Target, an XRE family transcriptional regulator from Staphylococcus (possibly one domain of it): MEYRNLENLKETLLEHAQELLKGLRNSEYTVQEISESSGIHQQQIYAYKDNRRNINNARFETLIKFENAYIYINNKQN
Starting binder, a nanobody: EVQLVESGGGLVQAGGSLGLSCSASGLKVPLFAMGWYRQAPGKQREFVARILSSGYTEYADTVKGRFTISRDNAKNTVYLQMNSLKPEDTAVYYCSSIDTDGNEYWGQGTLVTVSS

Folding the sequences together gives this model.
Amino acid sequence: MEYRNLENLKETLLEHAQELLKGLRNSEYTVQEISESSGIHQQQIYAYKDNRRNINNARFETLIKFENAYIYINNKQN
Amino acid sequence: EVQLVESGGGLVQAGGSLGLSCSASGLKVPLFAMGWYRQAPGKQREFVARILSSGYTEYADTVKGRFTISRDNAKNTVYLQMNSLKPEDTAVYYCSSIDTDGNEYWGQGTLVTVSS
């Protein structure tokens, strides 16, 4: 099977962003916390949380920002 | 011009340990992901380990518990510590990286041979 380094990385980042959004929908943390740790404006985070924007279409730069929030949340829970 | 240079490959007995390193030069933007792939003779190149600039790590199931990836962001260097080596770990190991713009870079590869 042919390896695909960038695609595999994007898949991992997407999975992390999806898990993060699931936690937001479950009120495990606030949109403000995610906004501050990612640098993404709250309005954009609400759009993803409420499925007005599809996370599967997010730009690589946006997935990187969500990853910062994902790591912050996991470190806080430890 | 961006260049990745691996080092540390060689011959080692089964059960032994070996450390690989890879340094990046010529970068215009920061690296986001650094990692290792390997290719055994007659096989497709496969994922080994990846570390993100955040410190998040990911390993192939076949190396979990035996290999440890780490990075020094100031030196743009990634390391792979390989312990409890098996003959099936024999391969050319390639350093890979992806910068914050999504550009992908590869090293020339370093041969690791694990004898039984």
């Amino acid at each position: 099977m042919e390896y695909r380094n960038l695609e595999n990385l994007k898949e991992t980042l997407l999975e992390h962003a999806q898990e993060l959004l699931k936690g937001l929908r479950n009120s495990e943390y606030t949109v403000q916390e995610i906004s501050e740790s990612s640098g993404i404006h709250q309005q954009q985070i609400y759009a993803y949380k409420d499925n007005r924007r599809n996370i599967n279409n997010a730009r690589f730069e946006t997935l990187i920002k969500f990853e910062n929030a994902y790591i912050y949340i996991n470190n806080k829970q430890n | 011009e961006v260049q990745l240079v691996e080092s540390g490959g060689g011959l080692v007995q089964a059960g032994g340990s070996l450390g690989l390193s890879c340094s990046a030069s010529g970068l215009k933007v920061p690296l986001f992901a650094m990692g290792w792939y390997r290719q055994a003779p007659g096989k497709q190149r496969e994922f080994v380990a990846r570390i993100l600039s955040s410190g998040y790590t990911e390993y192939a199931d076949t190396v979990k518990g035996r290999f440890t990836i780490s990075r020094d962001n100031a030196k743009n260097t990634v390391y792979l510590q390989m312990n409890s080596l098996k003959p099936e770990d024999t391969a050319v190991y390639y350093c890979s990286s992806i910068d914050t713009d999504g550009n992908e870079y590869w090293g020339q590869g370093t041969l690791v041979t694990v004898s039984s």

Residues are numbered sequentially along each chain as shown, not by an antibody scheme. The site lies on target helices. Its greasy part is L6, L9, L13, F60, I64 and I71; around these sit the polar N5, T12 and H16 and the acidic E67. In the starting binder, F32 (CDR1) packs against L9, L13 and I64, and I98 (CDR3) against N5, L6, L9 and F60. In CDR2, Y56 covers T12, H16 and I71 and hydrogen-bonds to H16, while E58 hydrogen-bonds to T12. Binder residues Y37 and E104 both hydrogen-bond to N5. No binding was measured for anything below: structures and outcomes alike are computed. "The reference" is the best design so far, and each new design is compared with it.

The reference is the starting binder. What does T100I do, swapping a small polar CDR3 side chain for a greasy one?

Result: The design ranks about level with the reference, which stays as it was. T100 only grazes the target's F60, E61 and I64, and I100 still grazes F60 and I64. A light contact replaced by another light contact probably leaves little to gain or lose.

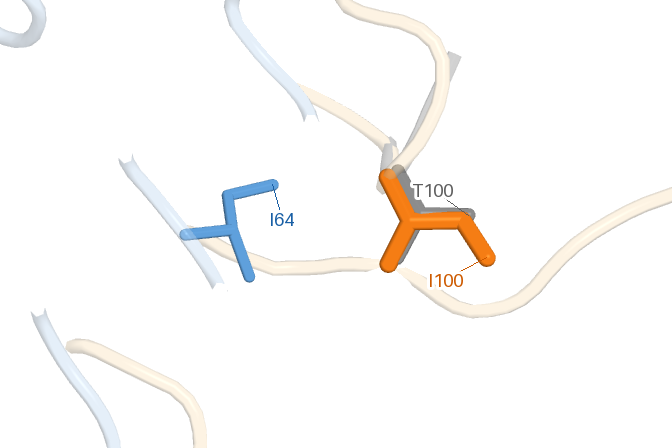
T100I in CDR3, with the old side chain in gray, the new one in orange and the target's I64 in blue. Here and below, any dashes link polar atoms that lie close in one sampled model; the text goes by what most predictions agree on, which may be fewer bonds.

Suppose three loops change at once, one mutation in each: F32V/E58K/I98V. Does the combination help?

Result: It ranks worse, and the reference is kept. V32 loses F32's packing on L9 and L13, holding I64 and adding F60. K58 merely brushes T12, where E58 had a hydrogen bond, and V98 keeps only L9 of I98's four partners. S54 gains a hydrogen bond to E67 and E104 gains packing on L6. The likely reason is lost greasy contact from the two smaller side chains, though the mutations cannot be judged separately.

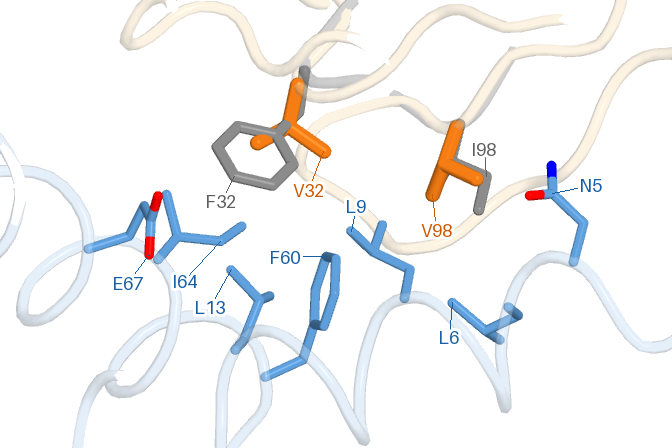
F32V and I98V, with the target's N5, L6, L9, L13, F60, I64 and E67.

Next, consider charge: R50K/S54R in CDR2 with E104R in CDR3. How does the design fare?

Result: It is far inferior by the score, so nothing carries over. In the reference, R50 packs on L9, S54 on I71, and E104 packs on and hydrogen-bonds to N5. The model settles on no reliable placement for the variant, so its new contacts cannot be read. Reversing the charge at 104 may cost the bond to N5, but the three changes are not separated.

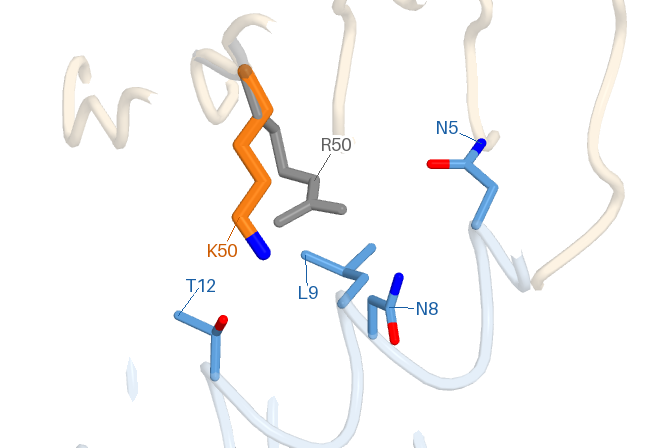
R50K, laid onto the earlier design's pose, with the target's N5, N8, L9 and T12.

What if three contact residues are all made smaller, as F32V/Y56T/E104S?

Result: Predicted binding is much weaker, and the reference stands. It relies on F32 against L9, L13 and I64, on Y56 against T12, H16 and I71, and on E104 at N5. The variant's pose is too uncertain to show what replaces them. Trimming two aromatic rings and a charged side chain together plausibly strips away too much contact.

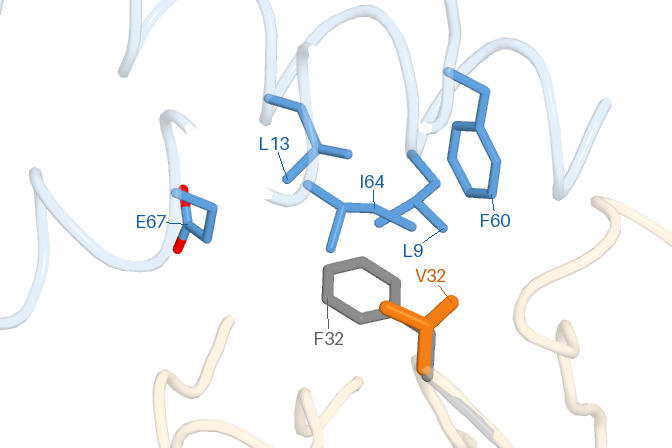
F32V, laid onto the earlier design's pose, with the target's L9, L13, F60, I64 and E67.

Can CDR1 stay greasy while CDR2 turns more polar, with F32L/L52S/S54T?

Result: This design ranks far worse and is dropped. F32 held L9, L13 and I64, L52 packed on E67, and S54 on I71; no trustworthy pose shows the new side chains. Serine is much shorter than leucine, so lost reach at position 52 is one possible cause, but the trio does not isolate it.

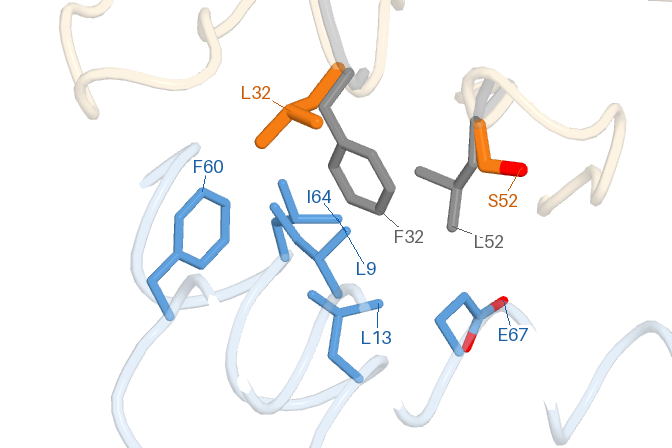
F32L and L52S, laid onto the earlier design's pose, with the target's L9, L13, F60, I64 and E67.

How well does the site tolerate A33V in CDR1 together with S54Q/Y56K in CDR2?

Result: The mutations together are predicted to destabilize the complex severely, and the reference is unchanged. A33 packs on L9, S54 on I71, and Y56 on T12, H16 and I71 with a hydrogen bond to H16. The variant's arrangement is unresolved. Swapping an aromatic ring for a lysine probably suits the greasy I71 poorly, though any of the three could be responsible.

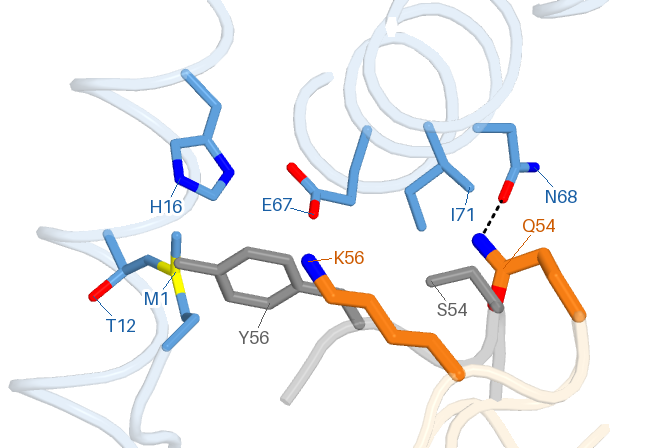
Y56K and S54Q, with the target's M1, T12, H16, E67, N68 and I71.

Now a single mutation in CDR2: what does L52A do by itself?

Result: It ranks far worse, and here the loss belongs to one residue. L52 packs on the target's E67, and with alanine the model no longer finds a dependable pose. The simplest inference is size: alanine is too short to fill leucine's place.

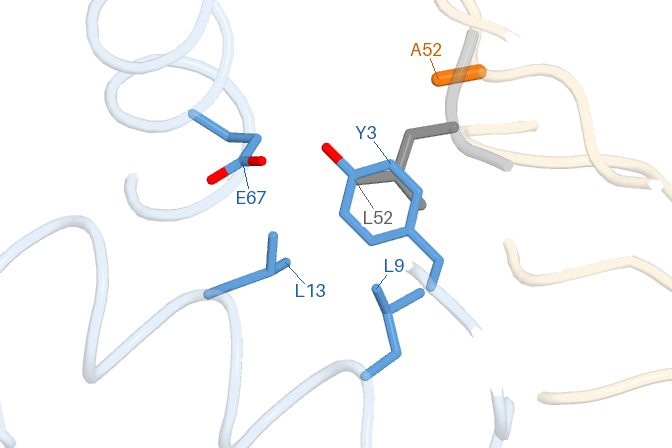
L52A, with the target's Y3, L9, L13 and E67.

S96 sits in CDR3. Does a longer polar side chain, S96Q, serve better there?

Result: No; predicted binding is weaker, and S96 stays. The serine only grazes N5, so there is little contact to lose, and the variant's own contacts are not reliably modelled. Glutamine's extra bulk may be the difficulty, but the contacts do not settle it.

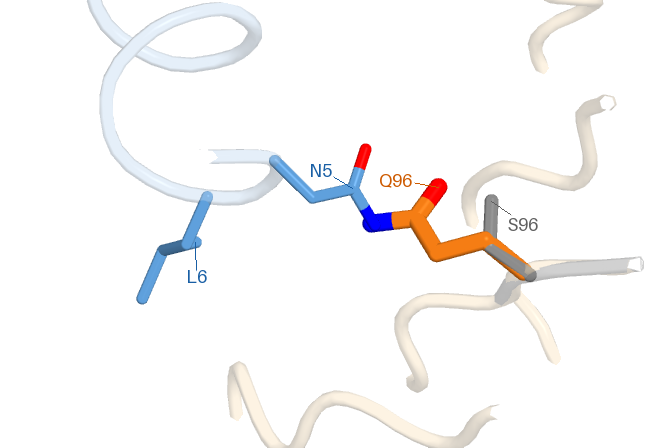
S96Q, laid onto the earlier design's pose, with the target's N5 and L6.

Two asparagines come next, F32N in CDR1 and R50N in CDR2. Are they accepted?

Result: The pair is far inferior by the score, and the reference holds. F32 packs on L9, L13 and I64, and R50 on L9; the variant has no well-defined pose to compare. A small polar amide is a poor match for greasy L9, L13 and I64, which probably counts against N32, though R50N may contribute as well.

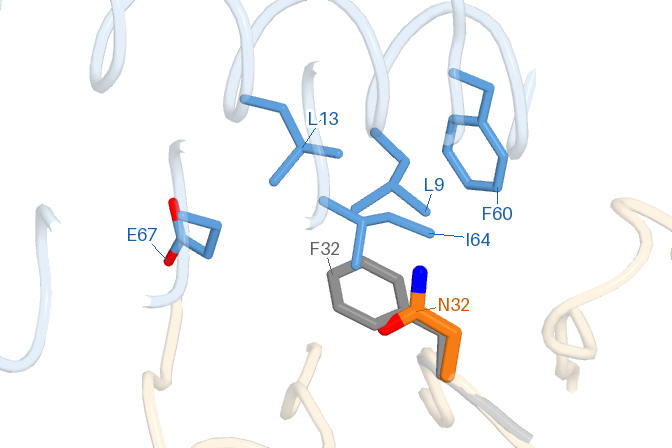
F32N, laid onto the earlier design's pose, with the target's L9, L13, F60, I64 and E67.

What follows from reversing a charge in CDR3 with D101K?

Result: The design ranks better and becomes the new reference, so K101 is carried forward. D101 grazes F60; K101 grazes F60 and E61, and S96 gains a hydrogen bond to N5. A positive charge near the acidic E61 is probably more welcome than a negative one, even with so light a touch.

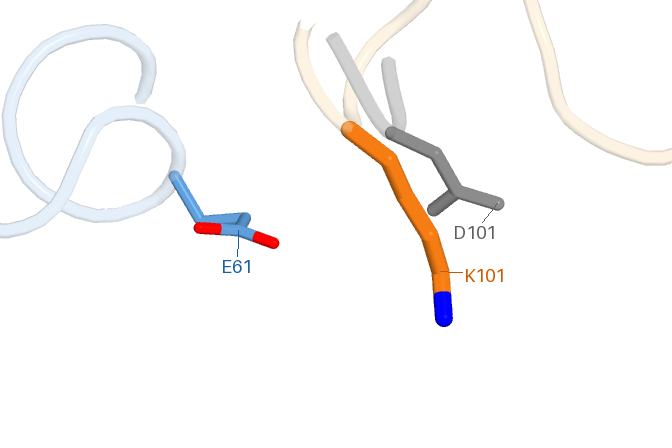
D101K, with the target's E61.

With K101 in place, S96 is hydrogen-bonded to N5. What does S96E do?

Result: It is predicted to weaken binding, and S96 is retained. E96 only skims N5, and the hydrogen bond is gone. As with glutamine at this position, the longer side chain seems not to fit the serine's role.

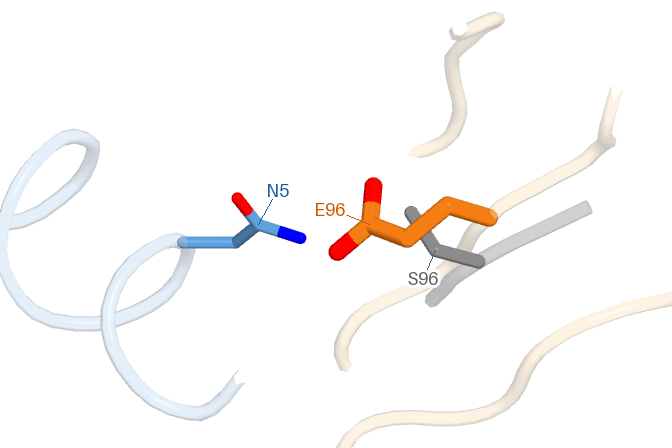
S96E, with the target's N5.

Does moving an aromatic ring along CDR2 pay, as in F32T/S54Y/Y56F?

Result: The design ranks far worse, and the reference is kept. T32 touches F60 and I64 but not L9 or L13. Y54 packs on N68 as well as I71, while F56 packs on T12 and H16 but leaves I71. The hydrogen bond from S96 to N5 also disappears. Extra contact at 54 evidently does not compensate; the loss of greasy surface at 32 may matter, but the source is not isolated.

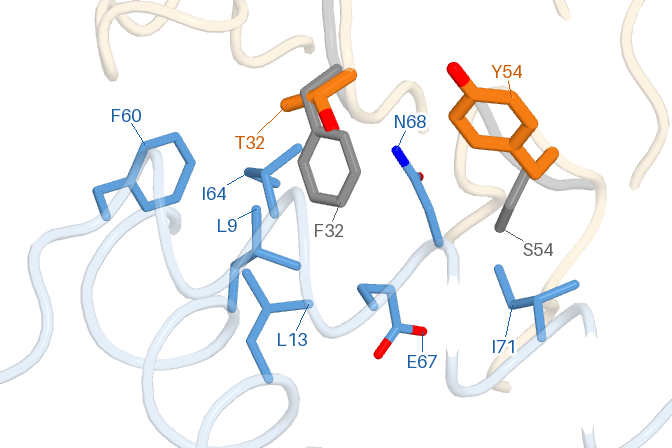
F32T and S54Y, with the target's L9, L13, F60, I64, E67, N68 and I71.

What about Y56R in CDR2 with S96T/G102H in CDR3?

Result: Predicted binding is far weaker, and none of the three is kept. In the reference, Y56 packs on H16 and I71, S96 hydrogen-bonds to N5, and G102 grazes L6 and F60. The variant's pose is not dependable. Replacing tyrosine's ring with a charged side chain beside I71 is a plausible cost, but only one of three candidates.

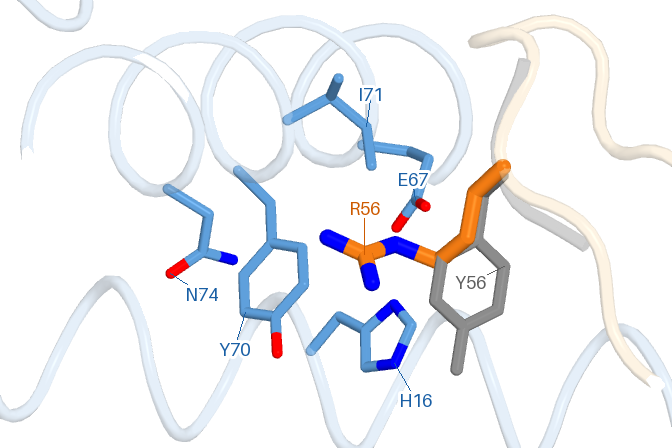
Y56R, laid onto the earlier design's pose, with the target's H16, E67, Y70, I71 and N74.

Would more greasy surface help, using S54L/Y56F in CDR2 and I98F in CDR3?

Result: It ranks far worse, so the reference remains. S54 packs on I71, Y56 on H16 and I71, and I98 on N5, L6, L9 and F60; the variant yields no firm contacts in their place. The bulkier F98 may not fit where isoleucine does. Greasiness alone, at any rate, does not rescue the design.

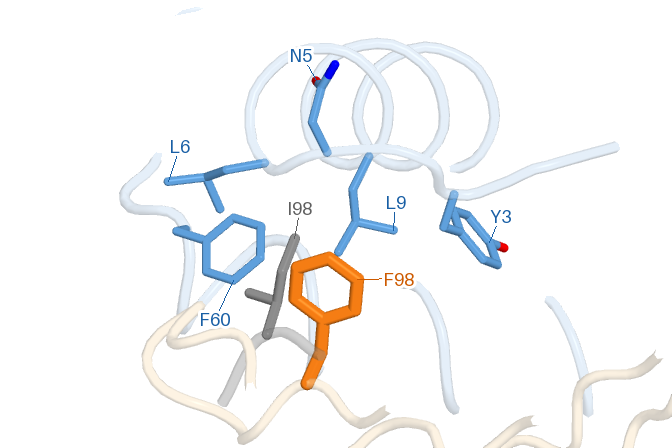
I98F, with the target's Y3, N5, L6, L9 and F60.

Position 52 now receives a polar side chain, and T100I returns: what does L52Q/T100I do?

Result: The pair is superior by the score, and both mutations enter the reference. L52 packs on E67; Q52 does too and adds a hydrogen bond to it. I100 grazes F60, E61 and I64, just as T100 did, and R50 gains a hydrogen bond to N8. Glutamine offers length plus a polar end for the acidic E67, a likely advantage. T100I made little difference alone in the starting binder, which points towards L52Q without proving it.

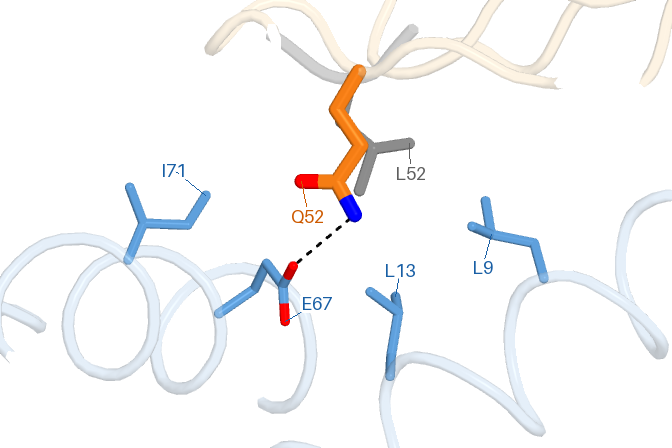
L52Q, with the target's L9, L13, E67 and I71.

How do two CDR1 mutations and a new acid in CDR3, L31I/F32V/G102E, fare together?

Result: They are predicted to strengthen binding, and all three are carried forward. Neither L31 nor I31 makes steady target contact. V32 gives up L9 and L13, keeps I64 and adds F60. G102 only grazed L6 and F60, whereas E102 packs on L6, K10 and F60 and forms a salt bridge with K10. A33 and Q52 gain packing on L9. R50's hydrogen bond moves from N8 to N5, Q52 loses its bond to E67, and I98 loses F60. The opposite charges of E102 and K10 offer the clearest reason, though the gain belongs to the trio.

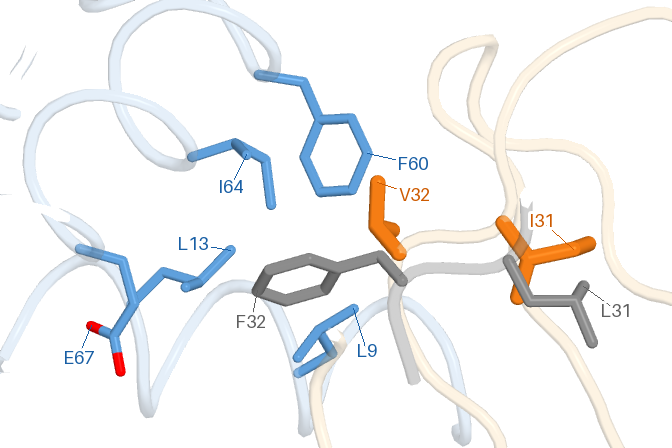
F32V and L31I, with the target's L9, L13, F60, I64 and E67.

Finally for CDR2 and CDR3 together, what does Q52L/I98V/I100T do, restoring the starting residues at 52 and 100?

Result: The design ranks far worse, and the reference keeps Q52, I98 and I100. L52 still packs on L9 and E67, but V98 loses N5 and T100 loses E61, keeping I64. E58 loses its packing on and hydrogen bond to T12, while S54 gains packing on E67 and I71 and a hydrogen bond to E67. Less greasy bulk at 98 and 100 may contribute, yet these shifts do not fully explain so large a drop.

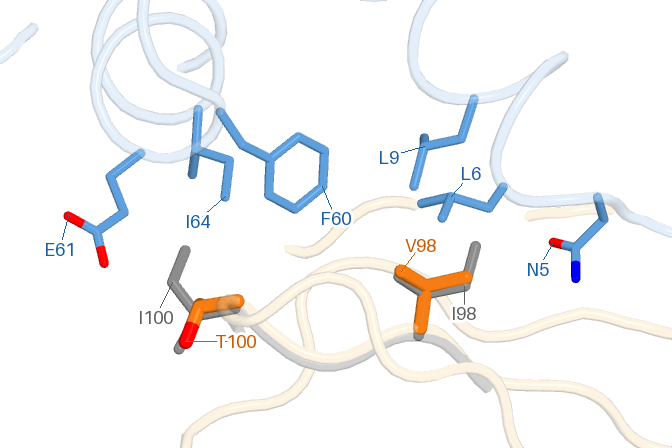
I98V and I100T, with the target's N5, L6, L9, F60, E61 and I64.

The best design overall is therefore the one that added L31I/F32V/G102E to D101K and L52Q/T100I. It ranks far better than the starting binder, with a confidently predicted interface.

Final binder: EVQLVESGGGLVQAGGSLGLSCSASGLKVPIVAMGWYRQAPGKQREFVARIQSSGYTEYADTVKGRFTISRDNAKNTVYLQMNSLKPEDTAVYYCSSIDIKENEYWGQGTLVTVSS

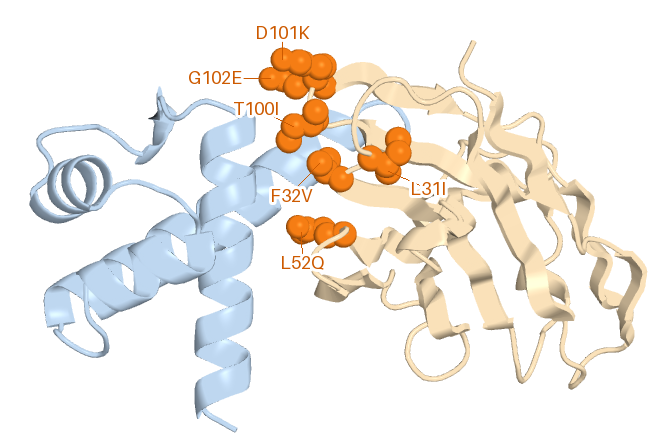
The whole final complex, with the target in pale blue, the binder in pale orange and the side chains that differ from the start as orange spheres.

What does this target want from a binder? The predictions favor a greasy centre with matched polar and charged contacts around it. I98 serves L6 and L9; both valine and phenylalanine appear there only in losing combinations. Position 32 needs a greasy side chain for I64 and F60, but not necessarily an aromatic one: valine occurs in both losing and winning groups, while asparagine and threonine occur only in losing ones.

Position 52 wants length. Alanine alone fails badly, and glutamine, which can also meet E67 with a polar end, belongs to a winning pair. Y56 is best left as tyrosine over T12, H16 and I71, and S54 left small, since every group changing either ranks far worse, though neither was tested alone. S96 should also stay small: glutamine and glutamate each rank worse on their own.

Charge should complement the target. Lysine at 101, near E61, helps by itself; glutamate at 102, facing K10, comes with a winning trio. E58 at T12, E104 at L6 and R50 at N5 are worth keeping, with the caution that their replacements were only tried in groups. The things to avoid are shortening position 52, putting polar residues at 32, and changing several contact residues at once, which usually ranks worse here and hides the cause.